Scientist: The surface this nanobody covers on a bacterial PemK-like protein is made of strands and loops, with both charged and hydrophobic side chains.

The target is: MKESGQVVLFRFPLTDLAEGKLRPALLINEAPGPYDDWLICMVSSQLHQQIEGFDELIEEGDSDFQKSGLKKTSVVRISRLAVVEGDVLEGRIGRINSNRMQRTQRRLADWIGRSQSGAAESA

The starting binder is: QLQLVESGGGLVQAGGSLRLSCTASGSAIEMGWFRQGPGKEREFVAVIYIEEGETYYVDSVKGRFTISRDNAKNTLYLQMNSLKSEDTAVYYCAALQSLGGRSYDYWGKGTRVTVSS

Numbering is sequential along each chain, without an antibody scheme.

Colleague: Every structure here, and every gain, loss or tie, is computed rather than measured.

Scientist: Binder Tyr49 contacts target Lys21 and Leu22, Gly53 has no steady partner, and Thr55 grazes target Lys71. Tighter or looser with leucine, aspartate and glutamate in their respective places?

Colleague: Tighter, by prediction, so this becomes the incumbent, the design to build on. Leu49 rests against target Leu22, Asp53 grazes Lys71, and Glu55 forms a salt bridge with it. Charge pairing plausibly helps, though no substitution is isolated.

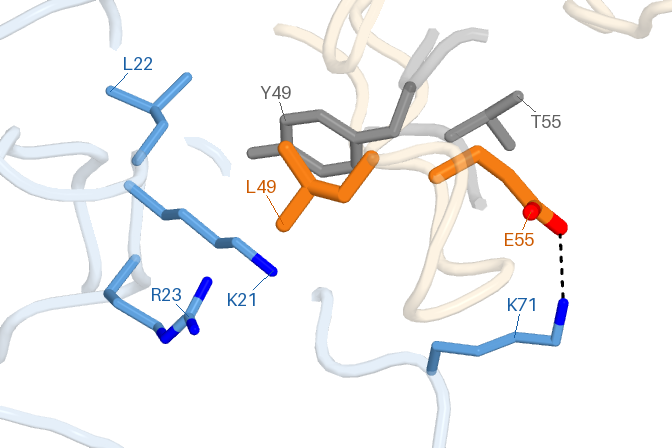
Leucine and glutamate (orange) in place of Tyr49 and Thr55 (gray), near target Lys21, Leu22 and Lys71 (blue). Here and below, any dashes link polar atoms that lie close in one sampled model; the text counts only contacts that most of the models share.

Scientist: True or false: glutamate in place of Asp105, which has no steady contact, weakens binding.

Colleague: False; predicted binding is about the same, and the incumbent stays. The longer acid finds no partner either.

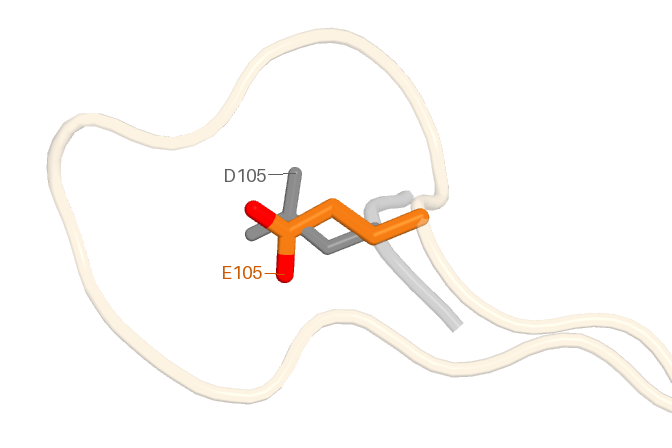
Glutamate in place of Asp105, with no target residue nearby.

Scientist: Take that substitution plus arginine in place of Tyr104, which brushes target Arg11 and Leu22. Is affinity gained or lost?

Colleague: Predicted affinity is gained, and both carry forward. Glu105 now pairs with target Arg11, while Arg104 holds nothing steadily. Since glutamate alone changes little, replacing the tyrosine may let that bridge form.

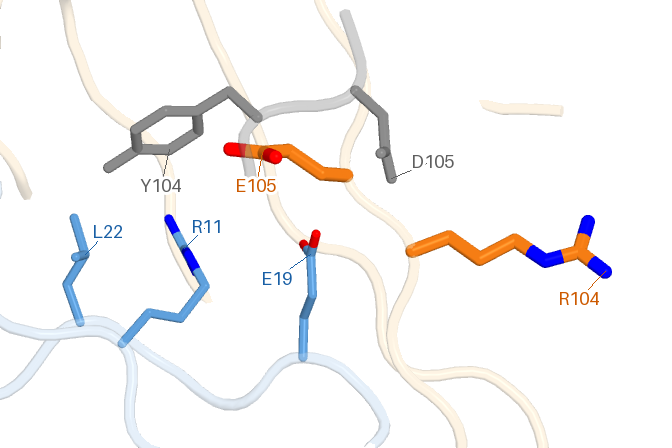
Arginine and glutamate in place of Tyr104 and Asp105, near target Arg11, Glu19 and Leu22.

Scientist: Tighter or looser with aspartate in place of Glu54, which contacts target Ser45, Lys71 and Lys72?

Colleague: Neither, really, as modelled; the incumbent stands. The shorter acid packs less but keeps the Ser45 hydrogen bond and Lys72 salt bridge, which apparently suffice.

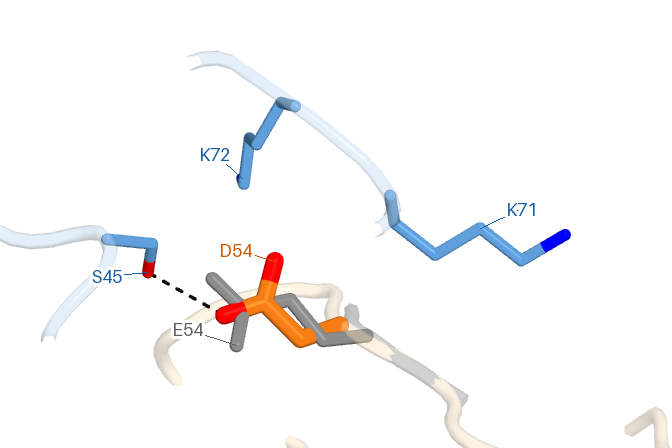
Aspartate in place of Glu54, near target Ser45, Lys71 and Lys72.

Scientist: True or false: binding weakens with threonine in place of Glu55 and alanine in place of Glu105, the partners of target Lys71 and Arg11.

Colleague: True, it is predicted to bind less well. Thr55 only skims target Lys71, and Ala105 target Glu19. Either lost salt bridge could be responsible.

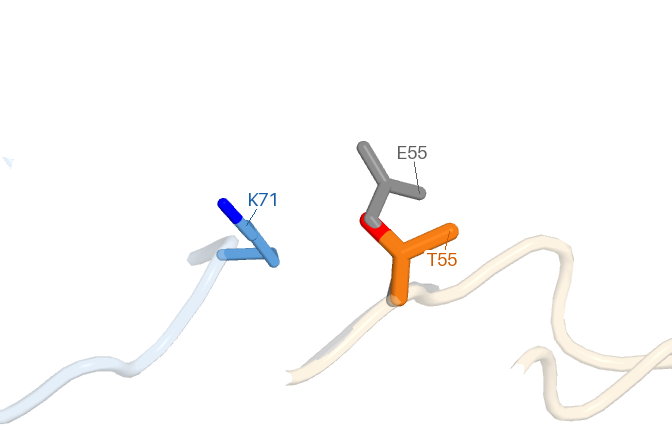
Threonine in place of Glu55, near target Lys71.

Scientist: Binder Tyr56 lies against target Leu9, Pro24, Leu70 and Ile93. Tell me whether phenylalanine there, with aspartate again in place of Glu54, gains or loses affinity.

Colleague: Neither; computed affinity is about level, so the incumbent remains. Asp54 still reaches target Ser45 and Lys72, and Phe56 covers the same hydrophobic patch, suggesting the hydroxyl is dispensable.

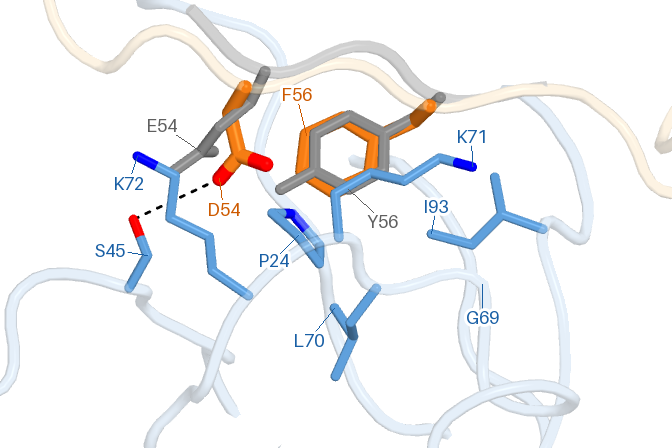
Phenylalanine and aspartate in place of Tyr56 and Glu54, near target Pro24, Ser45, Lys72 and Ile93.

Scientist: Tighter or looser with lysine in place of Leu49, now just brushing target Leu22, and threonine in place of Glu55, which bridges to Lys71?

Colleague: Far looser, the prediction says. Lys49 hydrogen-bonds to the target's Leu22 backbone but sits near its Arg23. Repulsion between positive charges probably compounds the lost Lys71 bridge.

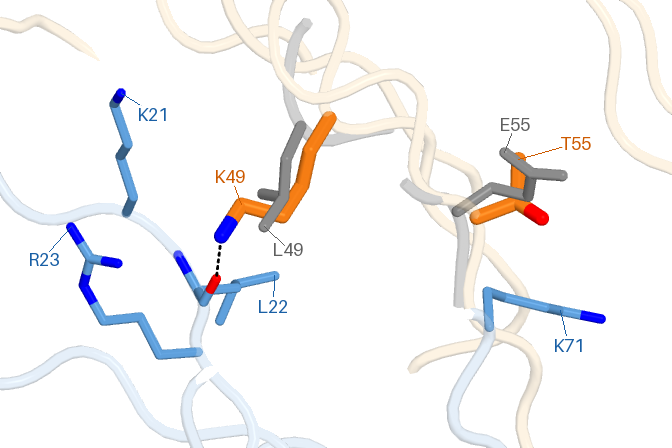
Lysine and threonine in place of Leu49 and Glu55, near target Leu22, Arg23 and Lys71.

Scientist: True or false: glycine in place of Glu51, currently without a steady partner, weakens binding.

Colleague: False; it is predicted to bind better and becomes the incumbent. Glycine makes no steady contact either, but binder Ile29 and Leu49 gain contacts with target Lys21, and Phe34 with target Glu90. Perhaps a more flexible backbone lets the binder settle.

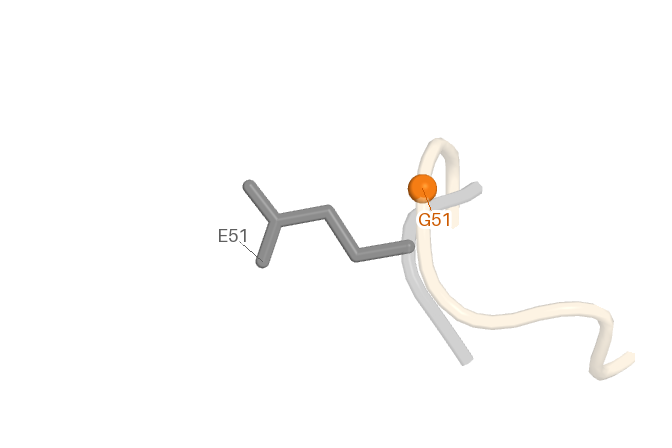
Glycine in place of Glu51, with no target residue nearby.

Scientist: Binder Leu49, Glu55 and Glu105 meet target Lys21, Lys71 and Arg11. Do valine, tryptophan and methionine in their respective places gain or lose affinity?

Colleague: They lose predicted affinity. Each lies against the same partner, but both salt bridges vanish, and packing seems a poor substitute.

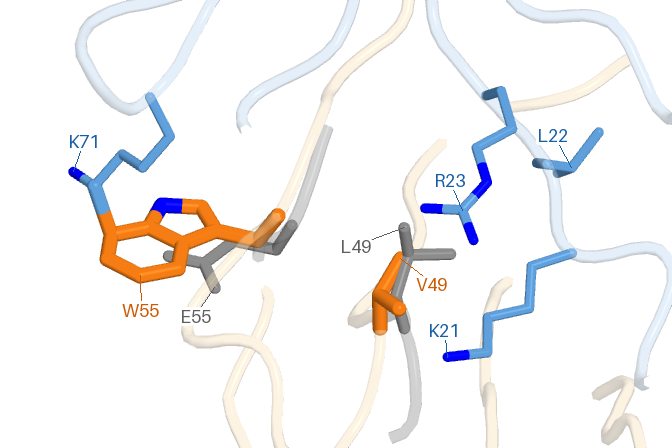
Valine and tryptophan in place of Leu49 and Glu55, near target Lys21 and Lys71.

Scientist: Tighter or looser with glycine in place of Glu30, which pairs with target Arg11 and hydrogen-bonds to the Leu22 backbone?

Colleague: Far looser, by prediction, with no reliable bound arrangement. Glycine has no side chain for either interaction, so an anchor is probably gone.

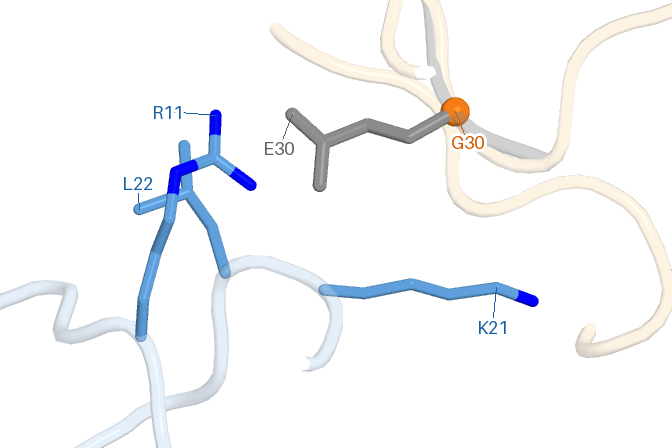
Glycine in place of Glu30, overlaid on the incumbent's pose near target Arg11 and Leu22.

Scientist: Besides those Glu30 contacts, binder Ile50's backbone bonds to target Lys21, and Asp53 pairs with target Lys71. True or false: arginines in place of Glu30 and Asp53, with valine in place of Ile50, weaken binding.

Colleague: True; predicted binding is much weaker, and the binder's placement is uncertain. Both arginines would face positive residues, making repulsion a likely cause.

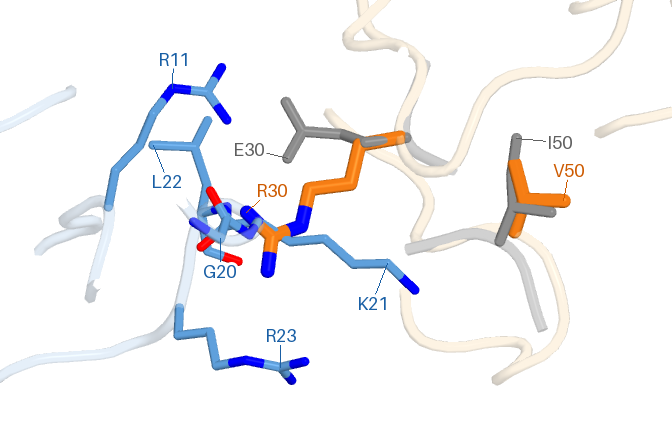
Arginine and valine in place of Glu30 and Ile50, overlaid on the incumbent's pose near target Arg11 and Lys21.

Scientist: Binder Gly101 grazes target Asp16 and Ala18, Ser103 bonds to the target's Glu19 backbone, and Arg104 is unpartnered. Do alanine, threonine and tyrosine in their respective places gain or lose affinity?

Colleague: They lose a great deal, as computed. The newcomers make only glancing contacts, among target Arg11, Leu22 and Glu90, while binder Ile29 and Glu30 lose hydrogen bonds. The altered loop may unsettle its neighbours.

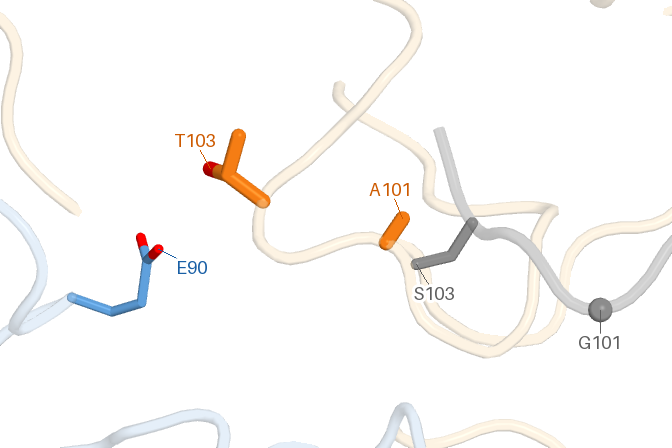
Alanine and threonine in place of Gly101 and Ser103 near target Glu90, with the incumbent overlaid on the new pose.

Scientist: Tighter or looser with tyrosine back in place of Leu49, which rests on target Lys21?

Colleague: Neither, in the prediction, so leucine stays. Tyrosine adds a hydrogen bond to the target's Leu22 backbone, perhaps offset by contacts lost at binder Ile29, Glu30 and Phe34.

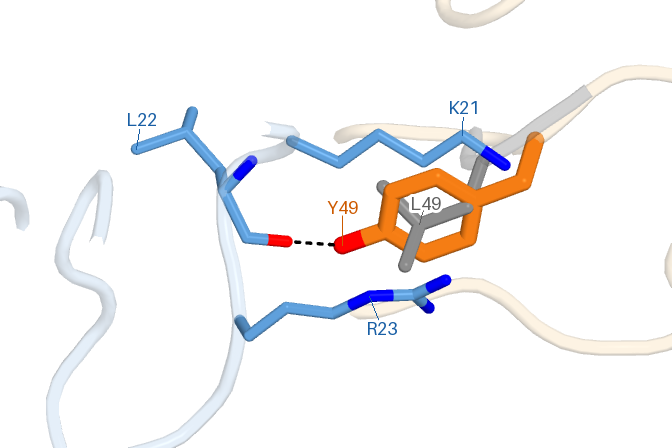
Tyrosine in place of Leu49, near target Lys21 and Leu22.

Scientist: True or false: binding suffers with valine in place of Glu30 and tryptophan in place of Asp53, the partners of target Arg11 and Lys71.

Colleague: True; predicted binding falls sharply, and no dependable complex emerges. Losing two charge pairs is a plausible explanation.

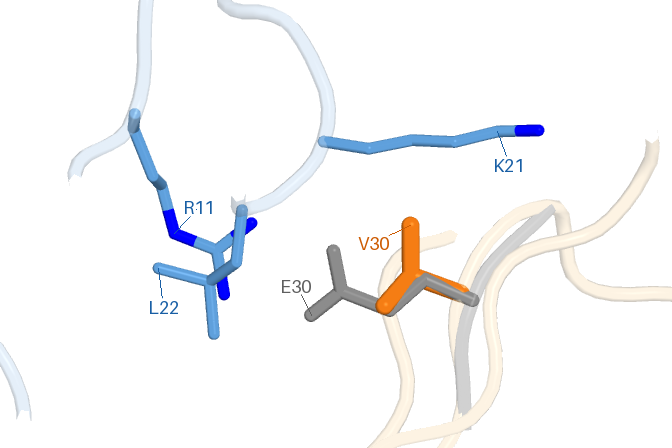
Valine in place of Glu30, overlaid on the incumbent's pose near target Arg11 and Leu22.

Scientist: Is affinity gained or lost with leucine in place of Gly101, beside target Asp16 and Ala18, and aspartate in place of Glu105, paired with Arg11?

Colleague: Lost, as modelled. Asp105 keeps the bridge and Leu101 skims target Ala18, so the contacts don't explain the drop.

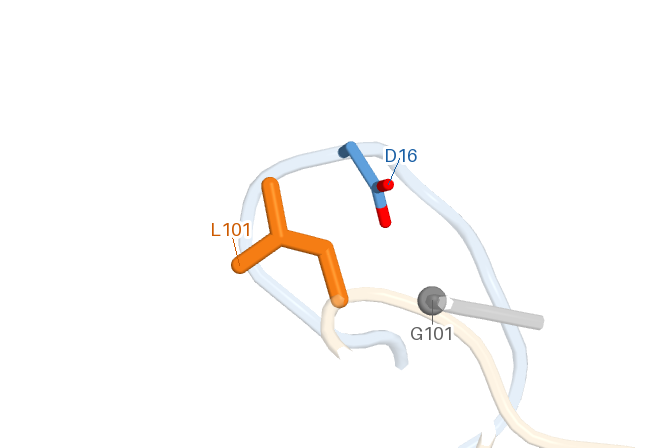
Leucine in place of Gly101, near target Asp16.

Scientist: Tighter or looser with tryptophans in place of Ile50 and Asp53, which engage target Lys21 and Lys71?

Colleague: Far looser, by prediction, with no trustworthy placement. Two bulky rings may distort the loop, besides removing an acid.

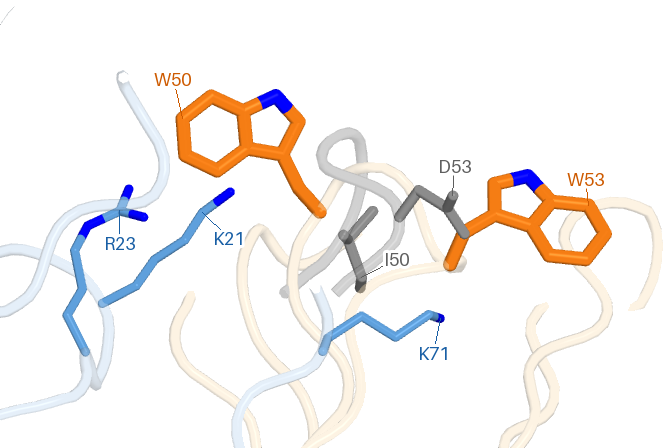
Tryptophans in place of Ile50 and Asp53, overlaid on the incumbent's pose near target Lys21 and Lys71.

Scientist: True or false: binding weakens with tryptophan in place of Glu52, which bridges to target Lys21 and Arg23 and bonds through its backbone to Lys72.

Colleague: True, it is predicted to bind far less well. Trp52 keeps the backbone bond and lies against target Lys21 and Gln46, but loses both salt bridges, probably the main cost.

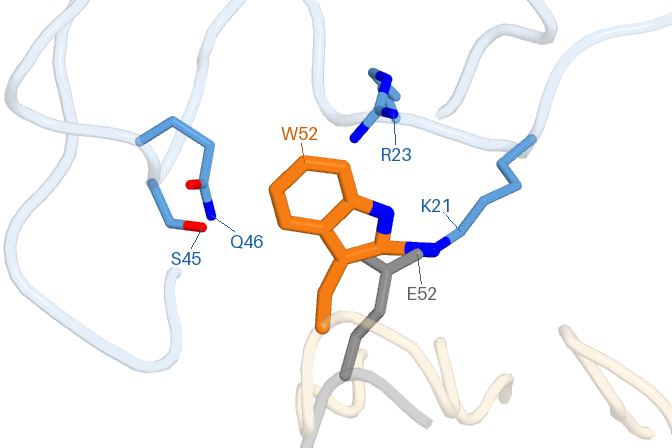
Tryptophan in place of Glu52, near target Lys21, Arg23 and Gln46.

Scientist: Take aspartate in place of Leu96, which touches target Lys21, and leucine in place of Gly101, beside Asp16 and Ala18. Does that design gain or lose affinity?

Colleague: It loses heavily, as computed. Asp96 pairs with target Arg11 and Leu101 meets target Pro13 and Glu19, but the binder shifts, and its Ile29 and Leu49 leave Lys21. The new contacts apparently cannot compensate.

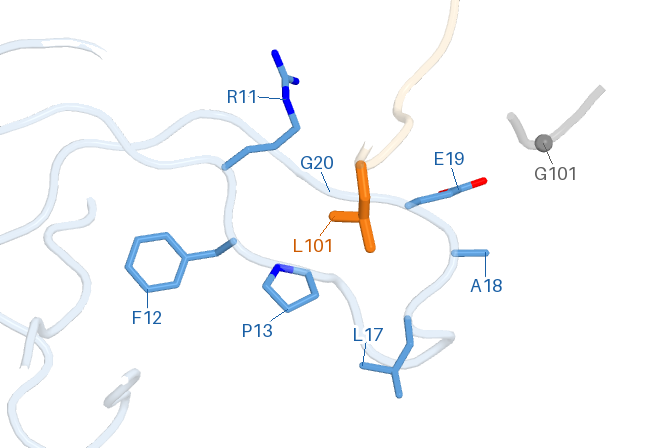
Leucine in place of Gly101 near target Pro13 and Glu19, with the incumbent overlaid on the new pose.

Scientist: Which design is best overall?

Colleague: The one carrying Leu49, Gly51, Asp53, Glu55, Arg104 and Glu105. It is predicted to bind far better than the start, with a confidently modelled interface.

Its sequence is: QLQLVESGGGLVQAGGSLRLSCTASGSAIEMGWFRQGPGKEREFVAVILIGEDEEYYVDSVKGRFTISRDNAKNTLYLQMNSLKSEDTAVYYCAALQSLGGRSREYWGKGTRVTVSS

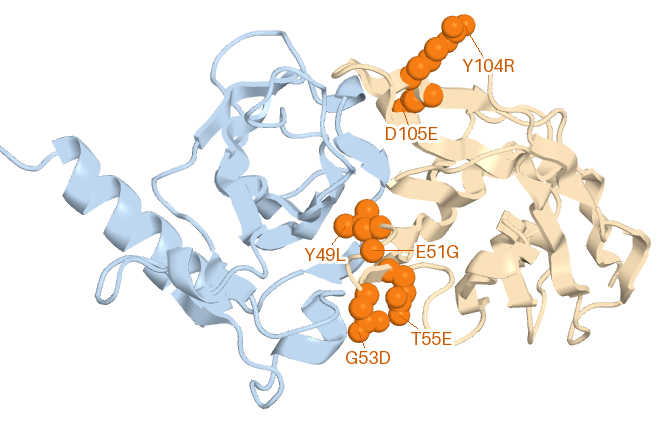
The final complex, with the target pale blue, the binder pale orange and the changed side chains as orange spheres.

Scientist: What does this target want from a binder?

Colleague: The predictions favor acids facing its positive residues: binder Glu30 and Glu105 at target Arg11, Glu52 at Lys21 and Arg23, Asp53 and Glu55 at Lys71, and either acid at position 54 beside Lys72. Tyrosine or phenylalanine at binder position 56 covers the hydrophobic patch, and leucine or tyrosine suits 49. Binder Phe44 and Asp59 also contact the target, at Leu9 and Arg92, but are never varied.

They also favor glycine at 51, and Arg104 alongside Glu105, though neither Gly51 nor Arg104 steadily touches the target. They disfavor trading the paired acids for neutral or bulky residues, adding positive charge near the target's arginines and lysines, and enlarging Gly101, though those last two lessons rest on combined substitutions.